The target is RNA 2',3'-cyclic phosphodiesterase from Betaproteobacteria.

Target sequence: METLDDLAGGIARLCNGRRTPRESLHMTLAFIGAVSREQLDRLHAIADRVRSEAFEMHIDRLGYWPHNRIVWAGCTEVPFYQRRLYDSLVESLLVEGFQIDRRPFVPHVTLVRKAHRGELPELKRPIPWAVTEFALVESLPQPAERQYVSLCRWSLPPLGR

Starting minibinder: RIRTPEDLAELHAEIGRRLGVNPPRFVVGPRLPAPRRDRRGRVRVLTDEEAREFNELVREALR

Co-folded model of the target and the binder:
């Protein structure tokens, strides 16, 4: 059961905004920018070498950014294995010559865009999600909604191994 | 100007629209889509110069 998806739908109605489609719900690890074919091949090789394990995310915050009218969900504390995944990925990207924005990692999931107002419900309990993979995606240029397609996905080793 | 990660995402999207490219990113998510298998949706392959142009425009905007 996808509770983030339910939350996005409910909040979209409350805020008179546009919900993020279920398959577009995501948390960005790294912005790459445009890539050539050779760079794309390097991205695949980098991702193949990532060393981290599956982990559970606990979403315990909701927020609203009024300047861009986005309602988002996030974590009070970043899970250890998410930070490890991020660090492994970014270090390899930098070694391979990619220009990576190194601003502090701010984990968030966009739930609603074009939100009319920012009064939000209180999360009564954290929303868990098991992170068992990461992906390289591209955004389709559709004005009515943000859709993403996966270029490739990589599994993370199971918890408890 | 760039106050949140979504401001950066919008900047990449805007420059991508200008140049006709879809910049990739690494993500995690609760229901990530399966990679496309149909032949109609191909990833546009850029030359090194085209990729450089995108990245220079991003850098200029972040200055």
């Amino acid at each position: 059961m996808e509770t983030l998806d339910d939350l996005a739908g409910g909040i979209a109605r409350l805020c008179n905004g546009r919900r993020t489609p279920r398959e577009s719900l995501h948390m960005t690890l790294a912005f790459i920018g445009a890539v050539s074919r050779e760079q794309l091949d390097r991205l695949h090789a980098i991702a193949d070498r990532v060393r981290s394990e599956a982990f559970e995310m606990h979403i315990d915050r909701l927020g609203y950014w009024p300047h861009n009218r986005i309602v988002w969900a996030g974590c009070t504390e970043v899970p250890f294995y998410q930070r490890r995944l991020y660090d492994s990925l970014v270090e390899s990207l930098l070694v391979e010559g990619f220009q990576i924005d190194r601003r502090p990692f701010v984990p968030h999931v966009t739930l609603v865009r074009k939100a009319h107002r920012g009064e939000l419900p209180e999360l009564k309990r954290p929303i868990p999600w098991a992170v068992t993979e990461f992906a390289l995606v591209e955004s389709l240029p559709q004005p009515a909604e943000r859709q993403y397609v996966s270029l490739c996905r990589w599994s993370l080793p199971p918890l408890g191994r | 100007r760039i106050r949140t990660p979504e401001d950066l995402a919008e900047l990449h999207a805007e420059i991508g629209r200008r140049l006709g490219v879809n910049p990739p990113r690494f993500v995690v998510g609760p229901r990530l889509p399966a990679p496309r298998r149909d032949r109609r949706g191909r990833v546009r392959v850029l030359t090194d110069e085209e990729a450089r142009e995108f990245n220079e425009l991003v850098r200029e905007a972040l200055r």

Every structure and every effect on binding described here comes from computation, not from experiment.

## Arg3 and Glu6

What happens with the binder mutations Arg3→Leu and Glu6→Asp? Loop residue Arg3 touches the target's His67. Glu6, in the first helix, meets the target's Trp65 and Ile70, hydrogen-bonds to His108 and Thr110, and pairs with Arg113.

The modelled interaction gets weaker. Leu3 only grazes the target's Arg103, while Asp6 keeps its charge partner but loses Trp65 and His108. The shorter acid may lack reach, though either mutation could be responsible.

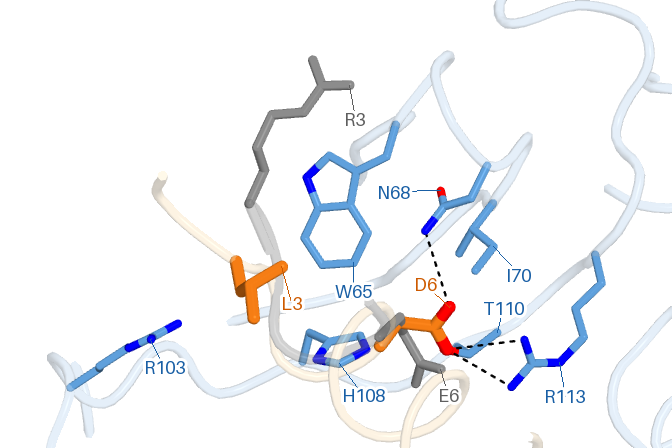
Glu6→Asp and Arg3→Leu near the target's Arg103, His108 and Arg113, with old side chains gray, new ones orange and target residues blue. Here and below, any dashes link polar atoms that lie close in one sampled model; the text counts only contacts that most of the models share.

## Arg31 and Leu32

How do Arg31→Lys and Leu32→Tyr fare? In this binder loop, Arg31 lies against the target's like-charged Arg22, and Leu32 contacts its Glu133, Phe134 and Arg153.

This variant ranks worse. Lys31 moves to the target's Leu4 and Trp129, and Tyr32 to Leu4, Asp5, Arg22 and Leu25. The binder's Val28 and Pro30 lose hydrophobic contacts, which may outweigh the new ones.

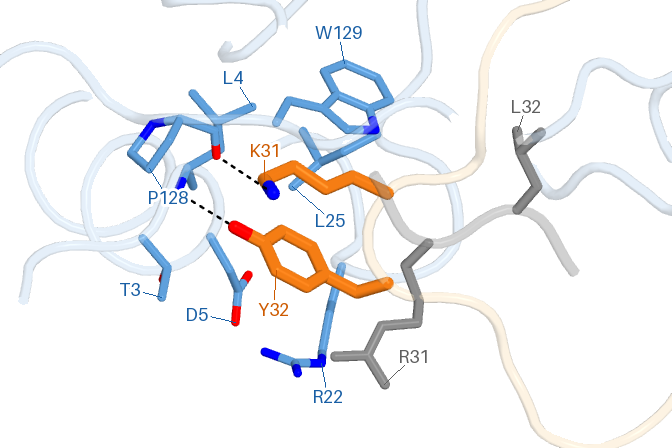
Arg31→Lys and Leu32→Tyr near the target's Leu4, Arg22 and Trp129, with the old binder laid onto the new pose.

## Arg3 and Asn22

What about Arg3→Gln with Asn22→Ile? These loop residues touch the target's His67 and Glu138, respectively.

The score is essentially unchanged. Gln3 just brushes His67 and Ile22 still meets Glu138, so neither original side chain seems essential here.

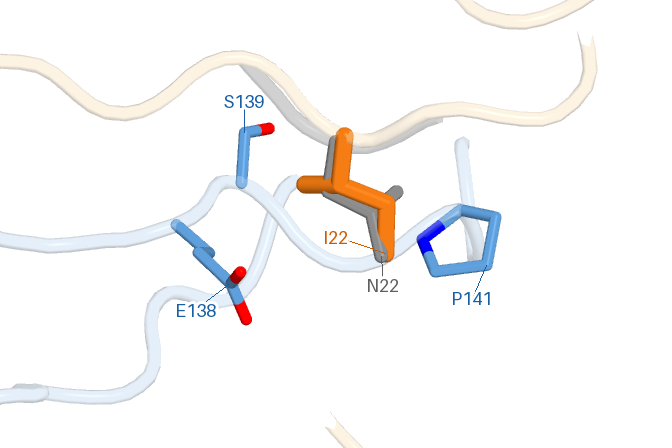
Asn22→Ile beside the target's Glu138, Ser139 and Pro141.

## Pro30 and Asp48

What follows from Pro30→Phe and Asp48→Leu? Pro30, just past the binder's strand, rests on the target's Leu25 and Trp129. Asp48, in the second helix, hydrogen-bonds to the target's Ser36.

The variant is expected to be a much weaker binder, and it adopts a different pose. Leu48 has no lasting contact. Phe30 takes the hydrophobic pocket around the target's Leu89, Phe134 and Leu136, previously filled by the binder's Phe26. A competing aromatic residue may have upset the strand pairing.

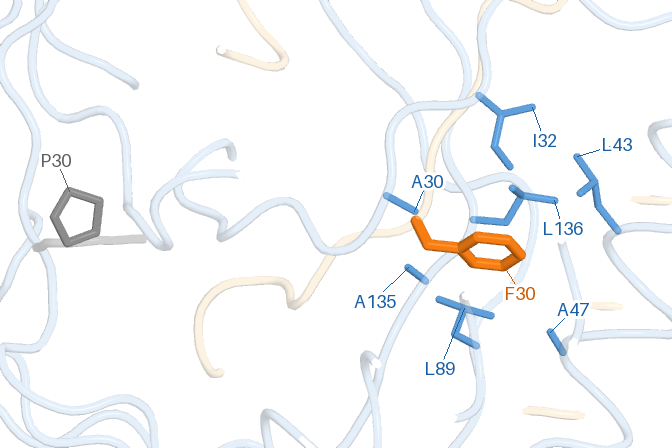
Pro30→Phe among the target's Ile32, Leu89 and Leu136, with the old binder laid onto the new pose.

## Val28 and Asn55

What do Val28→Ile and Asn55→Gln do? Strand residue Val28 bonds to the backbone of the target's Met27 and nestles among Leu29, Trp129, Val131 and Phe134. Asn55, in the second helix, skims the target around Ile32.

Together they are expected to enhance affinity, and this becomes the running best. Ile28 keeps those contacts and adds packing against Met27, while Gln55 hydrogen-bonds to the backbone of Ile32. Each is one carbon larger, and either could help by closing a gap.

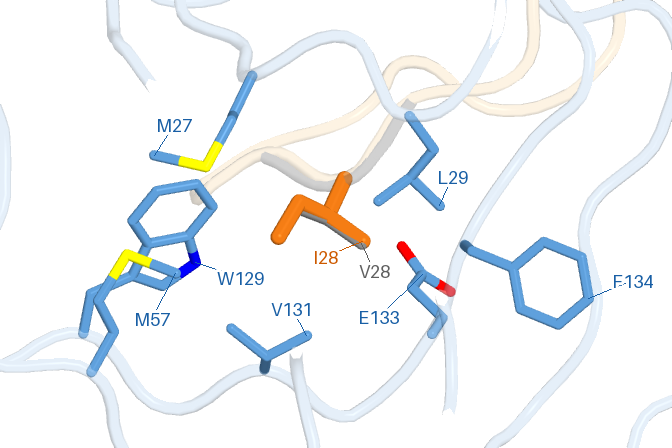
Val28→Ile among the target's Met27, Leu29, Trp129 and Phe134.

## Arg25 and Ala34

Where do Arg25→Asp and Ala34→Val lead? Strand residue Arg25 hydrogen-bonds to the target's His26, Thr28 and Val137 backbone, near the like-charged Arg146. Loop residue Ala34 hardly reaches the target's Ser150 and Arg153.

The modelled interaction gets stronger, and both mutations join the running best. Asp25 forms a salt bridge with the target's Arg146 and a backbone bond with Ser139, while Val34 touches Glu23.

The binder's strand also slides by two residues: Ile28 takes over Phe26's pocket, Pro30 takes Ile28's former site, and Phe26 moves toward the target's Val35 and Leu40. The gain may come from this new register as much as from relieving charge repulsion.

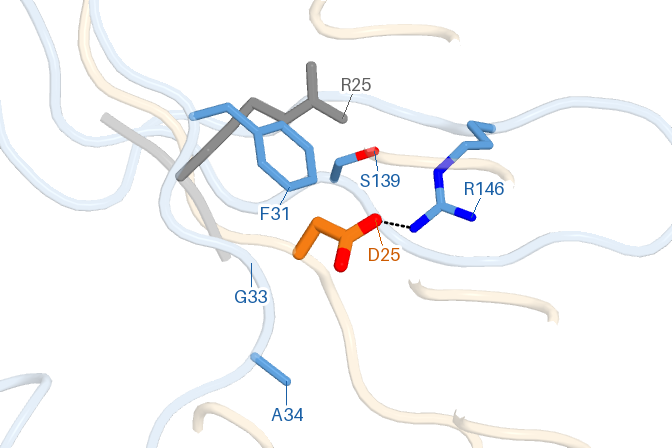
Arg25→Asp near the target's Phe31, Ser139 and Arg146, with the old binder laid onto the new pose.

## Pro30 and Arg40

How does the design respond to Pro30→Asn and Arg40→Tyr? Pro30 now sits among the target's Met27, Leu29, Trp129 and Val131. Loop residue Arg40 has no regular partner.

It ranks about level, so neither mutation is kept. Asn30 trades some packing for a hydrogen bond to the target's Trp129, and Tyr40 reaches Arg37, Leu40, Asp41 and His44. Lost contacts at the binder's Phe26 and Leu32 may offset these additions.

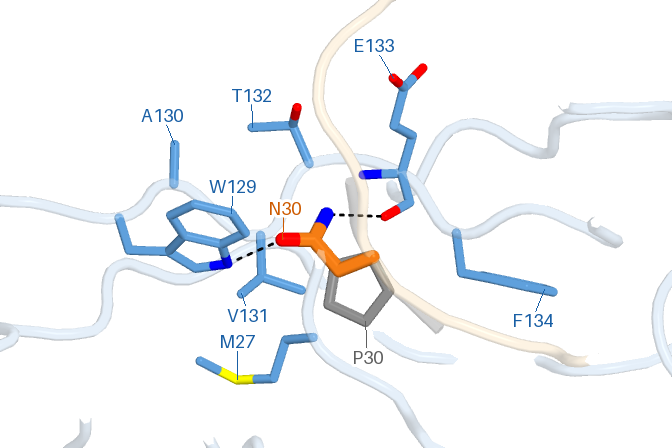
Pro30→Asn beside the target's Met27, Trp129 and Val131.

## Val27 and Pro30

What comes of Val27→Ile and Pro30→Leu? Strand residue Val27 touches the target's Thr28, Phe31 and Val137, and Pro30 occupies the site by Trp129.

Predicted affinity holds steady. Ile27 loses the target's Thr28 and Leu30 gains Phe134, both keeping their backbone bonds. These positions appear to tolerate modestly larger aliphatic side chains.

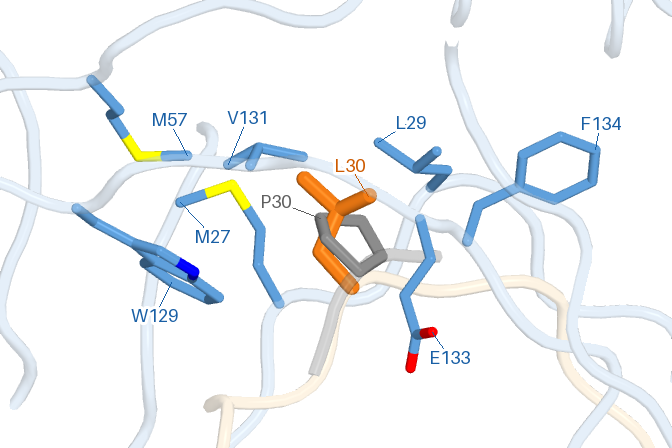
Pro30→Leu among the target's Met27, Trp129 and Phe134.

## Asp7 and Leu46

What is the effect of Asp7→Gln with Leu46→Tyr? Asp7, in the first helix, hydrogen-bonds to the target's His67 and Asn68. Loop residue Leu46 touches the target's Ala34 and bonds to the Val35 backbone.

The variant is far inferior by the score, and the pose shifts. Tyr46 keeps its contacts and adds packing against Val35, but Gln7 merely touches His67, and the binder's Thr4 loses its bond to Asn68. Disruption of this polar network is a plausible cause.

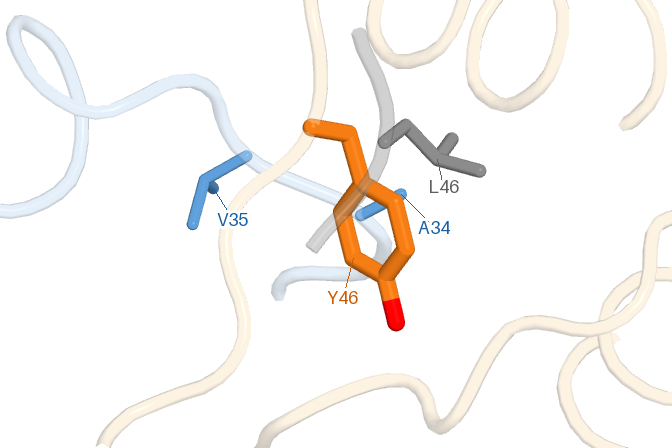
Leu46→Tyr beside the target's Ala34 and Val35.

## Asp25 and Asp38

What if Asp25→Val accompanies Asp38→Ser? Asp25 pairs with the target's Arg146, and loop residue Asp38 with its Arg153.

The pair is expected to reduce affinity sharply. Both salt bridges vanish, and Ser38 makes no stable contact. Val25 bonds to the backbone of the target's Val137 instead of Ser139, suggesting that the strand has slipped back to its earlier register.

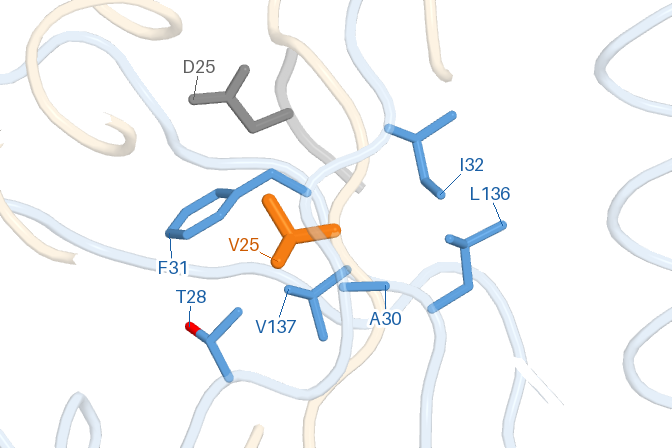
Asp25→Val near the target's Thr28, Phe31 and Val137, with the old binder laid onto the new pose.

## Ile28 and Val34

How do Ile28→Leu and Val34→Ala play out? Ile28 fills the pocket lined by the target's Leu89, Phe134 and Leu136, and Val34 touches its Glu23.

The result ranks much worse. Leu28 retreats to the site by the target's Met27 and Trp129, and Ala34 is again only faintly in touch with Ser150 and Arg153. Asp25 alone apparently cannot hold the newer register, so Ile28's branching, Val34's bulk or both may matter.

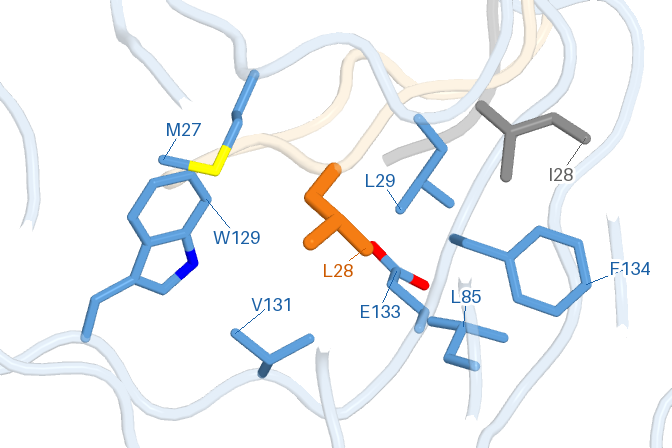
Ile28→Leu near the target's Met27, Trp129 and Phe134, with the old binder laid onto the new pose.

## Asp25 and Val43

What changes with Asp25→Asn and Val43→Ala? Asp25 has its salt bridge to the target's Arg146, and loop residue Val43 meets the target's Leu40 and Leu151.

The modelled interaction stays about as strong. Ala43 retains only Leu151. Asn25 gives up the salt bridge but keeps the target's Phe31, Gly33 and Ser139, so a small polar shape may matter more here than charge.

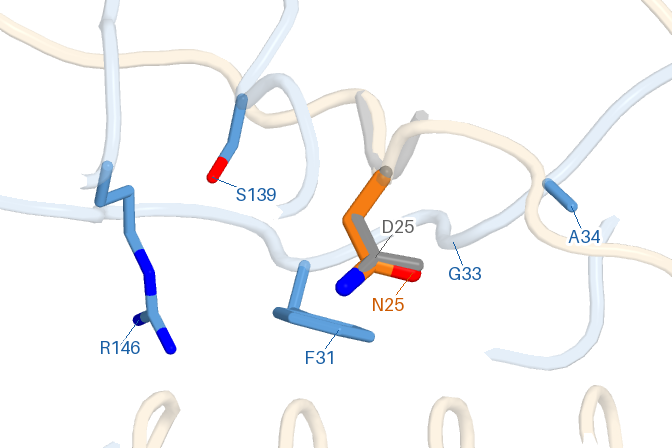
Asp25→Asn near the target's Phe31, Ser139 and Arg146.

## Pro5 and Val45

What do Pro5→Lys and Val45→Ile bring? Pro5 begins the first helix, against the target's Thr28, Phe31 and His108. Loop residue Val45 touches the target's Ser36 and Arg37.

This is expected to be a weaker binder. Ile45 has the same partners, but Lys5 leaves Phe31 and His108 for the target's Phe105 and Leu29 backbone. A long, charged side chain may fit this aromatic patch poorly.

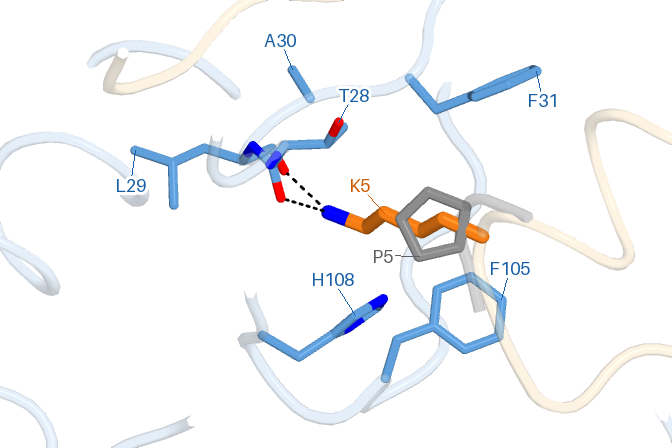
Pro5→Lys near the target's Phe31, Phe105 and His108.

## Pro5 and Asp48

How about Pro5→Asn with Asp48→Ser? Pro5 sits in that same patch, while Asp48 now scarcely meets the target's Ser36.

The ranking hardly moves. Ser48 remains peripheral, and Asn5 loses the target's His108 but keeps Thr28 and Phe31. A compact residue seems sufficient at position 5.

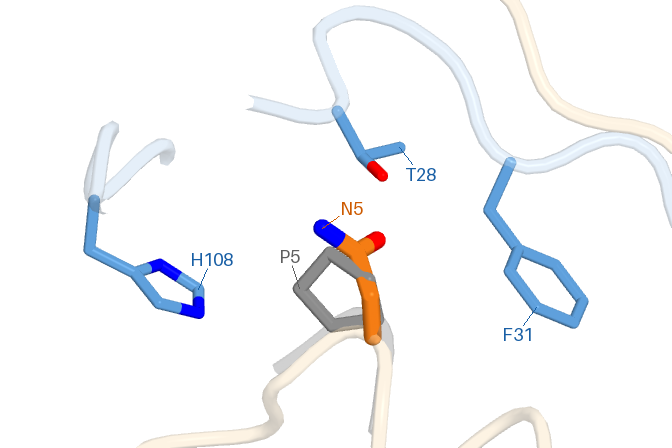
Pro5→Asn beside the target's Thr28, Phe31 and His108.

## Arg3 and Gly29

What results from Arg3→Phe and Gly29→Glu? Arg3 now pairs with the target's Asp101 while lying against its like-charged Arg103. Strand residue Gly29 bonds to the backbone of the target's Ala135.

The variant is comparable by the score. Phe3 keeps only Arg103, while Glu29 retains the backbone bond and adds a hydrogen bond to the target's His26. Either both changes matter little or they cancel.

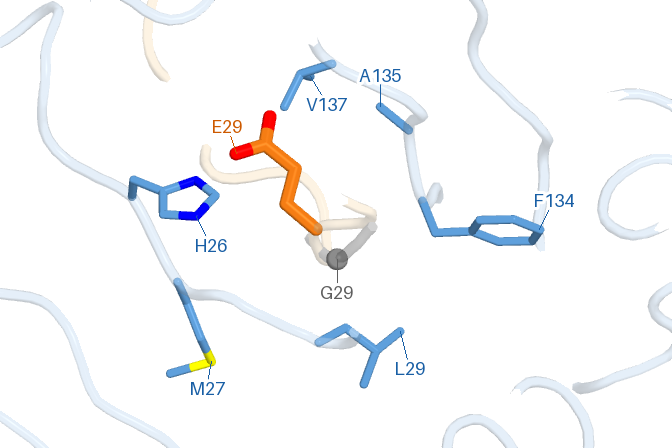
Gly29→Glu near the target's His26, Ala135 and Val137.

## Phe26 and Leu46

What happens under Phe26→Leu and Leu46→Met? Phe26 bonds to the backbone of the target's Ile32 and Gly33 and lies among Val35, Leu40, Leu136 and Leu151. Leu46 contacts the target's Ala34 and Val35.

Affinity is expected to fall. Met46 preserves those contacts, but the pose shifts and Leu26 enters the pocket Ile28 had held. The aromatic ring may be what anchors the newer register.

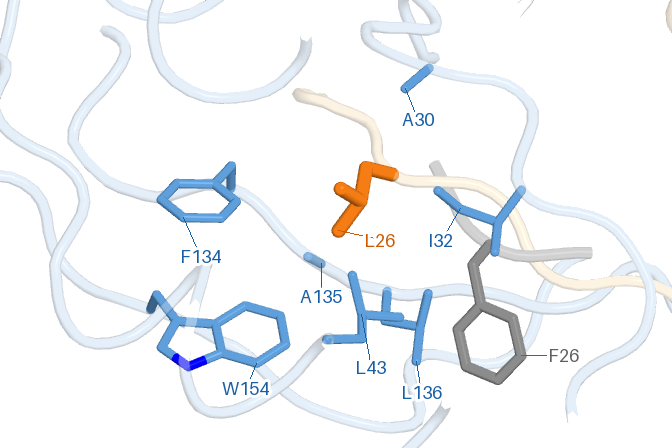
Phe26→Leu near the target's Ile32, Phe134 and Leu136, with the old binder laid onto the new pose.

## Glu6 and Leu46

What if Glu6→Tyr is paired with Leu46→Met? Glu6 touches the target's Ile70 and hydrogen-bonds to His108 and Thr110, while Leu46 lies along its Ala34 and Val35.

The modelled interaction gets much weaker. Met46 again keeps its partners, whereas Tyr6 rests against the target's Asn68 and Ile70 without those hydrogen bonds. As with Asp6 earlier, His108 is lost, suggesting that this site needs both glutamate's length and its carboxylate.

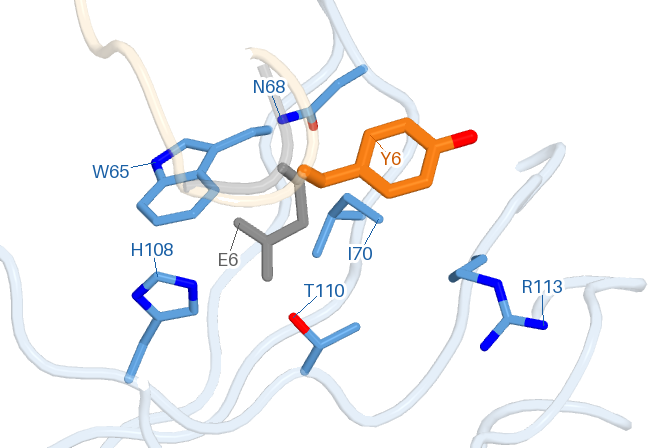
Glu6→Tyr near the target's Ile70, His108 and Thr110.

## Thr4 and Asp25

How do Thr4→Phe and Asp25→Tyr compare with the running best? Loop residue Thr4 touches the target's Trp65 and hydrogen-bonds to Asn68. Asp25 engages the target's Ser139 and Arg146.

They rank far worse, with a shifted pose. Phe4 meets the target's Trp65 and His67 but cannot make threonine's hydrogen bond. Tyr25 reaches Tyr148 and, like Val25, pairs with the Val137 backbone. Both the lost bond and the slipped register probably contribute.

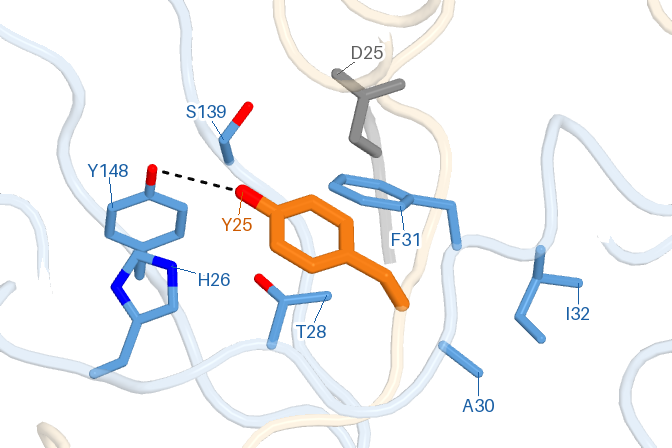
Asp25→Tyr near the target's Phe31 and Tyr148, with the old binder laid onto the new pose.

## Arg3 and Arg31

What do Arg3→Glu and Arg31→Asp produce? Arg3 pairs with the target's Asp101. Arg31 now stretches along the target's His26, Ala135 and Val137, hydrogen-bonding to Ser150 and the backbones of Glu23 and Tyr148.

The variant is expected to be a far weaker binder. The pose shifts, Glu3 only grazes the target's His67, and Asp31 forms a salt bridge with Arg22. That pairing probably cannot replace arginine's network, though the reversed charge at position 3 may also hurt.

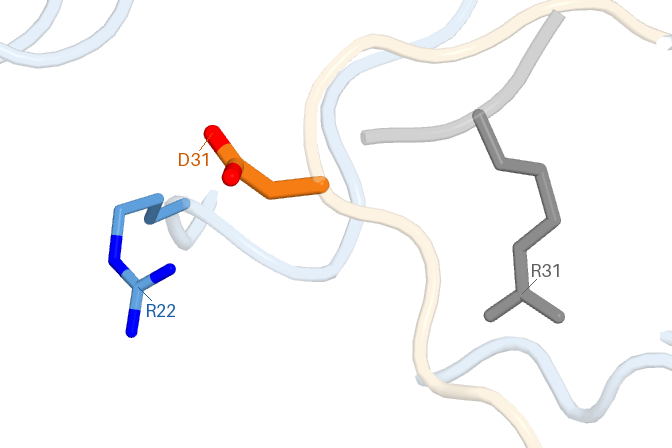
Arg31→Asp beside the target's Arg22, with the old binder laid onto the new pose.

## What the predictions favor

The best design overall carries Arg25→Asp, Val28→Ile, Ala34→Val and Asn55→Gln. It ranks far better than the start and has a confidently predicted interface.

Final sequence: RIRTPEDLAELHAEIGRRLGVNPPDFVIGPRLPVPRRDRRGRVRVLTDEEAREFQELVREALR

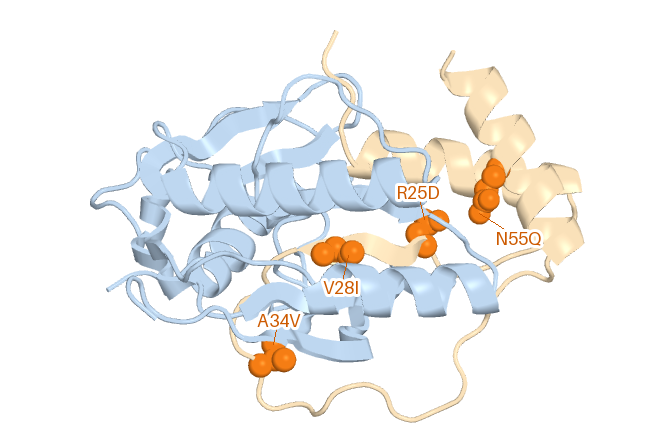
The final complex, with the target pale blue, the binder pale orange and side chains that differ from the start as orange spheres.

The predictions favor a binder strand held in the newer register, its backbone bonded to the target's Met27 to Gly33 on one side and Ala135 to Ser139 on the other. In the binder, that means small, polar Asp or Asn at 25, an aromatic Phe26 and a branched Ile28 in their hydrophobic pockets, and a long Arg31 donating hydrogen bonds, with Val34 retained. Around the first helix, they favor Thr4, Glu6 and Asp7 for hydrogen bonds to the target's His67, Asn68, His108 and Thr110, and a compact residue at 5 against its Phe31.

Binder positions 27, 29, 40 and 43 look more forgiving. Changes to avoid include Val or Tyr at 25, Phe at 30, a shortened or acidic residue at 31, and loss of the first helix's hydrogen bonds. Because the mutations came in pairs, each of these preferences remains an inference.